Researcher: The target is a DYW domain-containing protein from flowering plants (Mesangiospermae), possibly just one domain of it: MVDLLSRAGKLDEAVDLIKKSPFKPHPAIYGTLLGACRIHKNTKIAEFAAKNLLDLDPGSAAAYVQLANVYAAMNKWKDVARVRQLMNRSNLVKTPGYSWIDVKNKVHEFRSGDRIHPDLNELEEKMKLAGYVPDLECALHDVGETEKKQLLLRHSEKLAIAYGLMKLPPGVPIRVFKNLRICADCHRAAKCISEIEKREIIVRDTTRFHHFKDGSCSCRDYW

The starting minibinder is: SREEDYREAQRYLEEAGRSRDPREMLRFLSKIGWLPYASDEQKQAVMVVYTRIIRLMEEQGFPEEEKQRIMRKLNFLVPVILQAGQ

The two are predicted to dock like this:
Amino acid sequence: MVDLLSRAGKLDEAVDLIKKSPFKPHPAIYGTLLGACRIHKNTKIAEFAAKNLLDLDPGSAAAYVQLANVYAAMNKWKDVARVRQLMNRSNLVKTPGYSWIDVKNKVHEFRSGDRIHPDLNELEEKMKLAGYVPDLECALHDVGETEKKQLLLRHSEKLAIAYGLMKLPPGVPIRVFKNLRICADCHRAAKCISEIEKREIIVRDTTRFHHFKDGSCSCRDYW
Amino acid sequence: SREEDYREAQRYLEEAGRSRDPREMLRFLSKIGWLPYASDEQKQAVMVVYTRIIRLMEEQGFPEEEKQRIMRKLNFLVPVILQAGQ
Repeated sequence: MVDLLSRAGKLDEAVDLIKKSPFKPHPAIYGTLLGACRIHKNTKIAEFAAKNLLDLDPGSAAAYVQLANVYAAMNKWKDVARVRQLMNRSNLVKTPGYSWIDVKNKVHEFRSGDRIHPDLNELEEKMKLAGYVPDLECALHDVGETEKKQLLLRHSEKLAIAYGLMKLPPGVPIRVFKNLRICADCHRAAKCISEIEKREIIVRDTTRFHHFKDGSCSCRDYW
Repeated sequence: SREEDYREAQRYLEEAGRSRDPREMLRFLSKIGWLPYASDEQKQAVMVVYTRIIRLMEEQGFPEEEKQRIMRKLNFLVPVILQAGQ
């Protein structure tokens, strides 16, 4: 019944049928309603359908995609961006931090605690000689100072940057995506590395581009 | 420049449109994600590519774990691209 009403453009009647039902609707019913809202350009009912679909299936990519398509059909690009940010935040709550870099047409993903390459130790010594001091407050574990330094060295951003230094030709910018906001320690480390290695490093986290060059960042240390 | 970004975004969208490999298509979206500017038409095309990646992963029987890895990256990239020029 909801499918027939939705195809006929009787969206308010479809919603009333759903609300009057004593039974929990199947997620596919809300998906059908969302598809009809794109065709009939109804954002109010699309938001209702998407909310209820996400209540039933919080990880539903289809709910976010279909709602964004409704907004896109109406050129409501700010709302499309907001919906995509909501989808990203939902995944971030359930997903540990990681970074990735594209080298030689292949995506390389790094997680905190991945194996340390020998070149990372060498890089850490260069950084130390250049005045880098680890920000131990970024290590959110109740462990000793030496262990905190090792945990910070293994943050995914540093692993990805070190990999880029090793595998990318000199003069090529190192571009790293981070699924979470870059921590203060990794931000300072990226500034240091950009200076000592004479290398442009660009980190895109959830909020902005961070362009690191010659020991400074485009955000001017406010992020 | 803005015009250079539009040309590069268009090239990557054309490459993604010719591909049937979700992993390759993800890489082309990643390249668009580094561009400061994209047109409204190109942003709509990114949404089409995004939807097509999901469909192709289902058609090709991608393992659930790999689908999740690809979806995590897509869910990061799409908002980044849609904010271009804002």

What is the site like?

Modeller: It spans helices, strands and loops of the target, mixing aromatic, aliphatic and charged side chains. Every structure and binding outcome here is computed, not measured.

Researcher: Is there any binding benefit from Lys31→Arg, in the binder's second helix?

Modeller: None; it's a predicted liability. Neither version settles into a reliable pose, so contacts can't explain why.

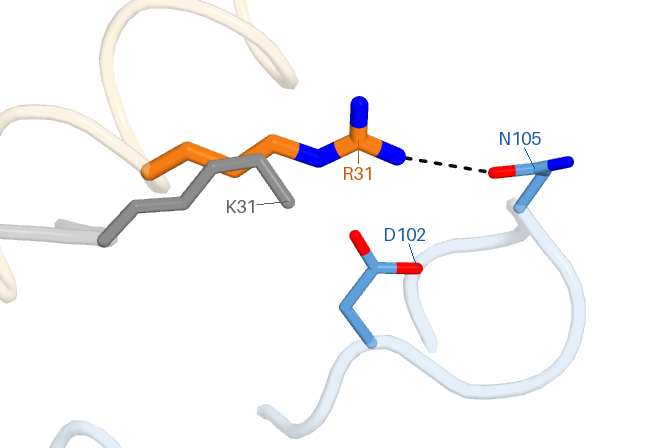
Lys31→Arg near target Asp102 and Asn105, with the old side chain gray, the new one orange and target residues blue. Only one of the repeated predictions is pictured each time, with dashes for its possible hydrogen bonds; the description keeps to bonds found in a majority of the models.

Researcher: Does Pro79→His, in the fourth helix, improve binding, or is it a liability?

Modeller: It improves predicted binding and enters the parent sequence. A credible pose appears, with His79 hydrogen-bonding to the backbone of target Thr206. Removing proline, which disrupts helices, may also matter.

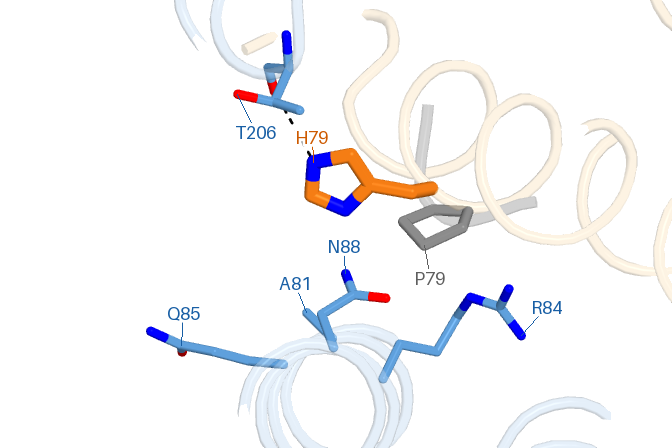
Pro79→His with target Arg84, Asn88 and Thr206.

Researcher: Does the Arg27→Ile variant, changed in the second helix, hold the target more tightly?

Modeller: Seemingly yes, by prediction, and it is kept. Arginine rests only against target Asn105, while isoleucine also reaches Lys106 and Val107. A branched, nonpolar side chain probably fits this strand better.

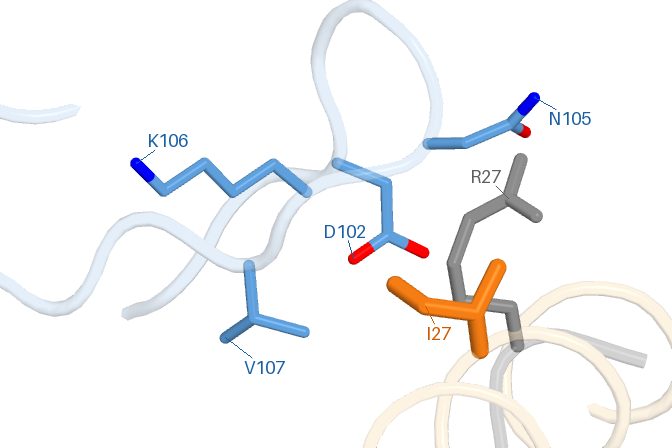
Arg27→Ile with target Asn105, Lys106 and Val107.

Researcher: In the same helix, does Trp34→Met help or hurt?

Modeller: It helps in the model and carries forward. Methionine keeps tryptophan's contacts with target Arg175, Val176, Phe177 and Arg204, but loses Ile202 and Phe209. Its slimmer shape may let neighbours settle: binder Ser30 now meets target Phe177, and the backbone of binder Val80 hydrogen-bonds to target Arg204.

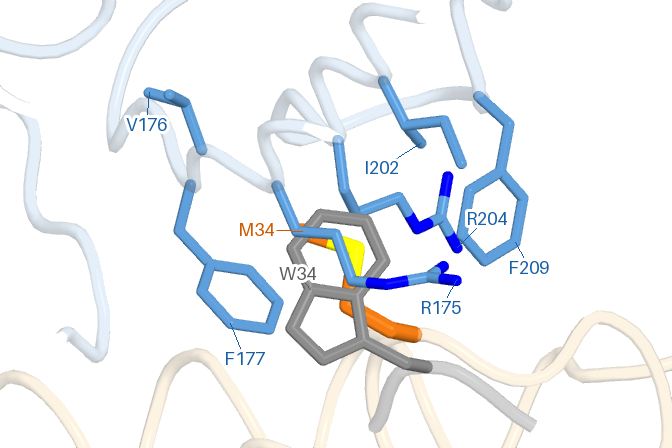
Trp34→Met with target Arg175, Val176, Phe177 and Arg204.

Researcher: Does Lys31→Gln leave binding unchanged?

Modeller: No, predicted binding goes down. Lysine now forms a salt bridge with target Asp102, which neutral glutamine only grazes. Binder Ser30 gains a hydrogen bond to that aspartate, but binder Phe76 leaves target Arg204. Either loss could contribute.

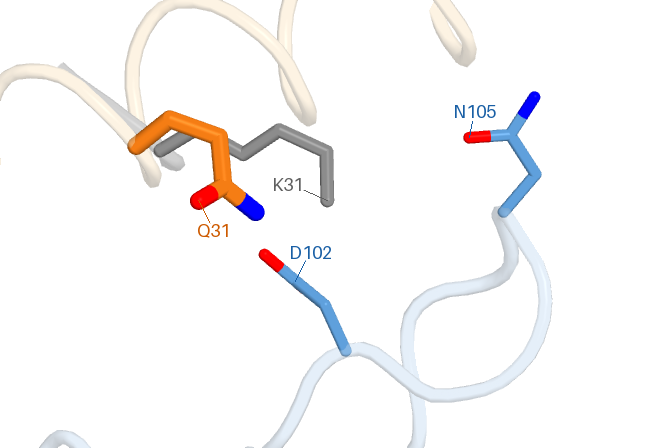
Lys31→Gln with target Asp102 and Asn105.

Researcher: Any binding benefit from Ile27→His?

Modeller: None; the prediction worsens. Histidine hydrogen-bonds to target Asp102 and Asn105 but gives up isoleucine's packing against Lys106 and Val107, and binder Lys31 loses its salt bridge. In this parent sequence, the new bonds apparently don't compensate.

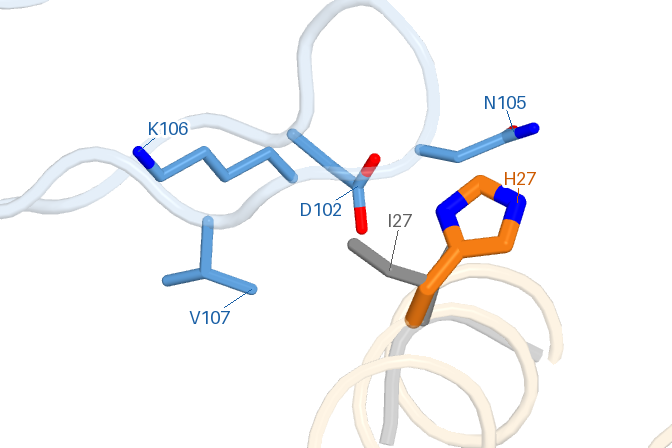
Ile27→His with target Asp102, Asn105, Lys106 and Val107.

Researcher: Is Gln44→Phe, in the third helix, an improvement or a liability?

Modeller: A predicted liability. Glutamine hydrogen-bonds to target Asn75 and lies against Trp77. Phenylalanine can't make that bond and meets target Met1 instead, in a shifted pose that loses contacts with target Val65, Arg84 and Val107. The amide probably helps position the binder.

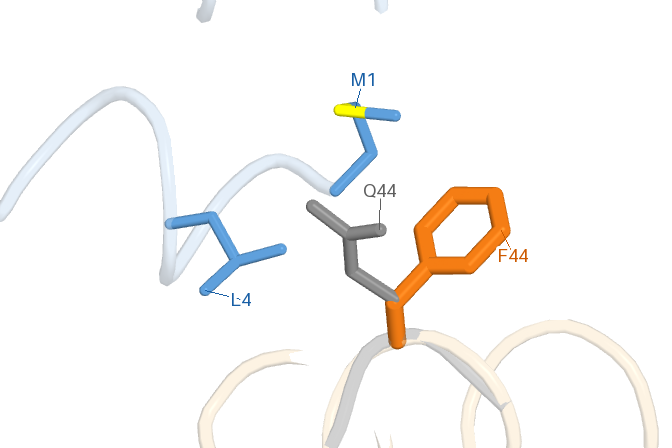
Gln44→Phe with target Met1 and Leu4, the old binder overlaid on the new pose.

Researcher: Does the His79→Phe variant grip more tightly?

Modeller: Seemingly not; its modelled grip stays similar, so histidine remains. Phenylalanine trades the hydrogen bond for packing against target Asn88 and Thr206, and the pose shifts, detaching binder Gln44 from target Asn75 and Trp77. Histidine's bond therefore looks dispensable.

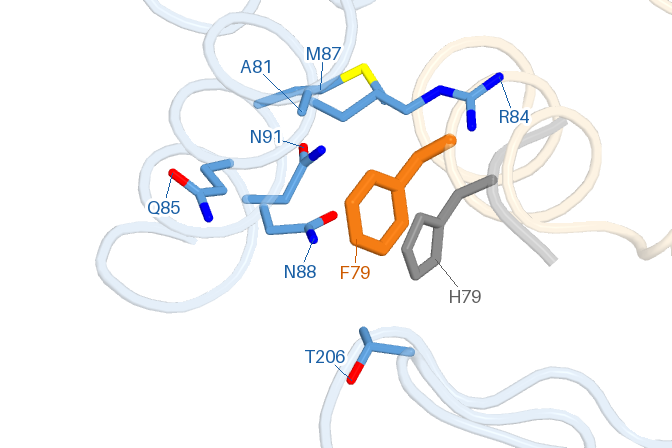
His79→Phe with target Asn88 and Thr206.

Researcher: Does Asn75→Asp, in the binder's fourth helix, help or hurt?

Modeller: Neither, in the prediction, so it isn't adopted. Asparagine only brushes target Arg84, Met87 and Asn88, whereas aspartate gains a salt bridge and a backbone hydrogen bond with Arg84. The cost of pulling charges from water may cancel the gain.

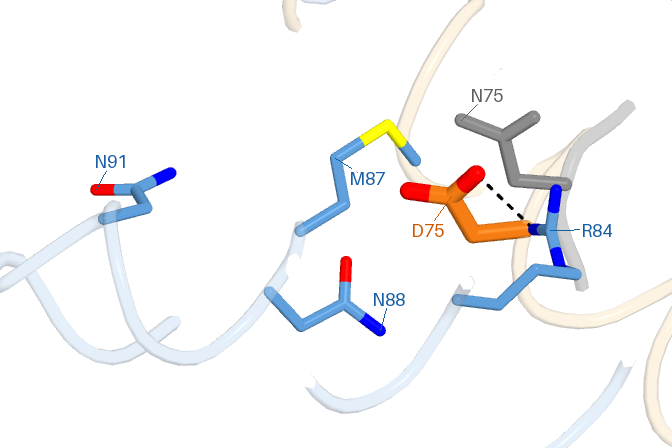
Binder Asn75→Asp with target Arg84, Met87 and Asn88.

Researcher: Does Pro36→Leu, in a binder loop, leave binding as it is?

Modeller: No, computed binding falls. Leucine packs against target Phe209, which proline only skims, so contacts don't explain the loss. Perhaps the loop needs proline's rigidity.

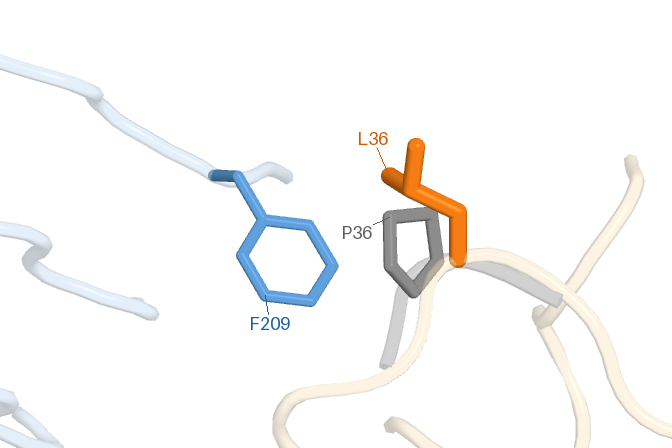
Pro36→Leu with target Phe209.

Researcher: Is there a binding benefit from Lys73→Phe, in the fourth helix?

Modeller: Yes, a large predicted benefit, and it joins the parent sequence. Both residues lie against target Trp100 and Val107, but phenylalanine gives up lysine's salt bridge with Glu109 and reaches Phe177. A ring likely suits this hydrophobic, aromatic patch. The backbone of binder Gly33 also gains a hydrogen bond to target Arg204, as binder Met34 and Phe76 leave that arginine.

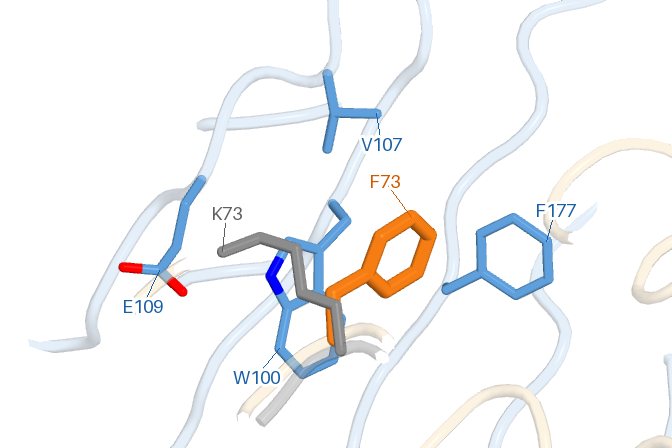
Lys73→Phe with target Trp100, Val107, Glu109 and Phe177.

Researcher: Does Asp40→Met, in the third helix, improve binding or weaken it?

Modeller: Neither; it's predicted to be neutral, and aspartate stays. Aspartate touches target Asn75 and hydrogen-bonds to Trp77, while methionine finds no lasting partner. The pose shifts, and new contacts from binder Met34 to target Arg204 and Phe209 may offset the losses.

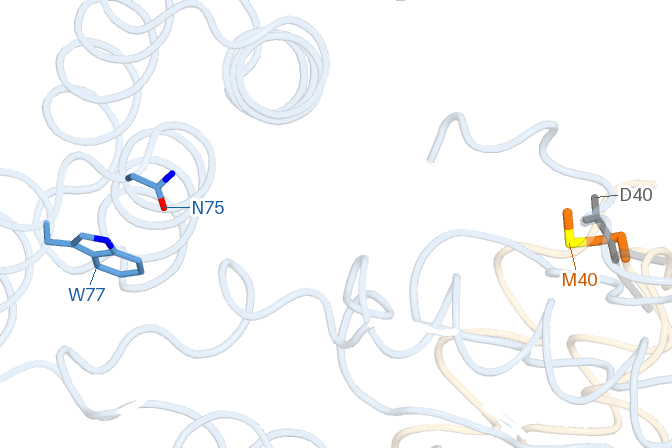
Asp40→Met with target Asn75 and Trp77.

Researcher: Does the Phe73→Met variant hold on more tightly?

Modeller: Seemingly not; its predicted grip loosens sharply. Like the earlier lysine, methionine touches target Trp100, Val107 and Glu109 but misses Phe177. Binder Gly33's hydrogen bond disappears too. This suggests that the ring's shape matters beyond simply being nonpolar.

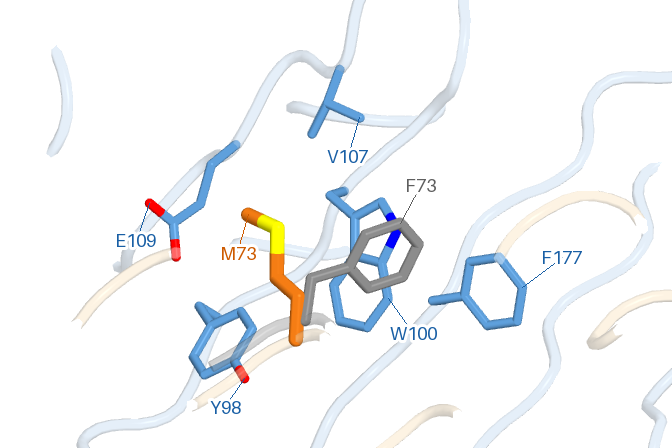
Phe73→Met with target Trp100, Val107, Glu109 and Phe177.

Researcher: With Phe73 in the parent sequence, does Ile27→His help or hurt?

Modeller: Neither in this trial's prediction, and isoleucine stays. Histidine again trades packing on target Lys106 and Val107 for hydrogen bonds to Asp102 and Asn105, and binder Lys31 loses its salt bridge. This time binder Ser30 also bonds to target Asp102. That, or anchoring by Phe73, may cushion the mutation.

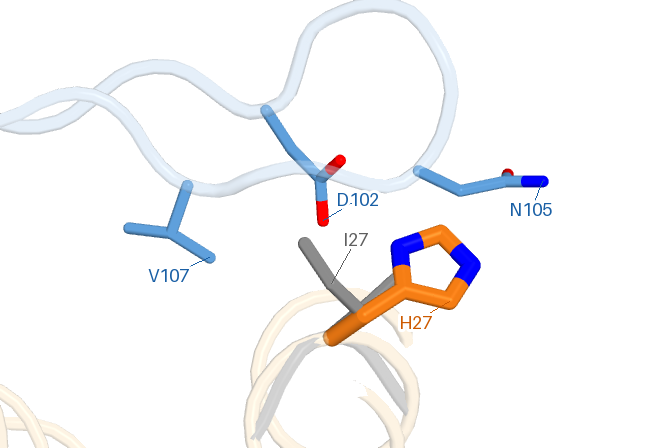
Ile27→His with target Asp102, Asn105 and Val107, the old binder overlaid on the new pose.

Researcher: Does Val78→Leu, in the fourth helix, leave binding unchanged?

Modeller: Yes, predicted binding is about the same, so valine remains. Valine rests against target Arg84, while leucine has no consistent contact. Binder Met34 regains target Arg204, but binder Asp40 and Leu82 lose some packing. Valine's contact seems nonessential.

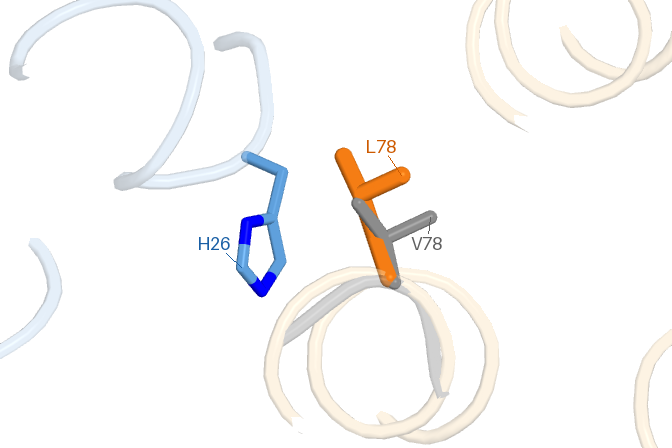
Val78→Leu with target His26, the old binder overlaid on the new pose.

Researcher: Any binding benefit from Leu82→Met, further along that helix?

Modeller: No predicted benefit, no harm, so leucine stays. It packs against target Trp77 and Val80, whereas methionine keeps no partner. The pose shifts, taking binder Asp40 and Lys43 off target Trp77. Binder Met34 gains target Arg204 and Phe209, perhaps compensating.

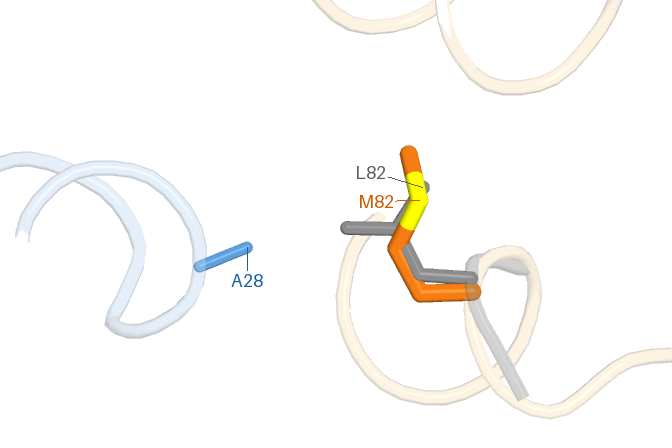
Leu82→Met with target Ala28, the old binder overlaid on the new pose.

Researcher: Which design comes out best?

Modeller: The one carrying Arg27→Ile, Trp34→Met, Lys73→Phe and Pro79→His. Its predicted binding is far better than at the start, with a confidently modelled interface: SREEDYREAQRYLEEAGRSRDPREMLIFLSKIGMLPYASDEQKQAVMVVYTRIIRLMEEQGFPEEEKQRIMRFLNFLVHVILQAGQ

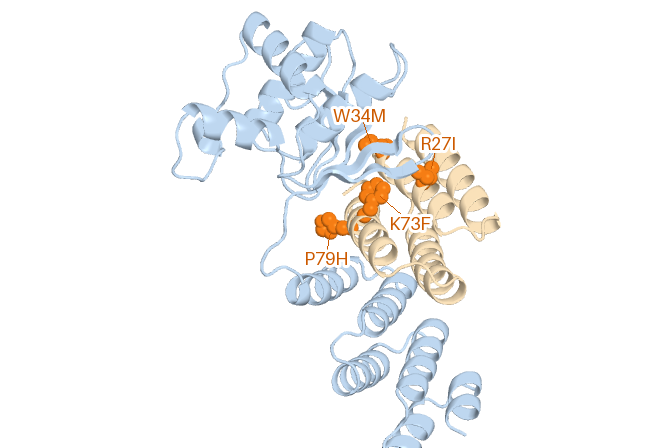
The final complex, target pale blue and binder pale orange, with side chains that differ from the start as orange spheres.

Researcher: What does this target want from a binder?

Modeller: The predictions favor nonpolar packing on its strands, above all an aromatic ring at binder position 73 against target Trp100, Val107 and Phe177. Binder Phe76 and Leu77 share that surface, though neither is varied here. Methionine beats bulky tryptophan at binder position 34. Isoleucine suits position 27, although histidine is tolerated once Phe73 is present.

Among polar contacts, they favor binder Lys31 facing target Asp102, and binder Gln44 hydrogen-bonding around target Ala72, Ala73 and Asn75. Binder position 79 accepts histidine or phenylalanine, though His79 has no steady contact in the final model. The mutations at binder positions 40, 75, 78 and 82 make little difference.

They disfavor lysine or methionine at binder position 73, phenylalanine at 44, glutamine or arginine at 31, proline at 79, and leucine replacing the loop's Pro36. An extra contact or salt bridge alone doesn't ensure better predicted binding.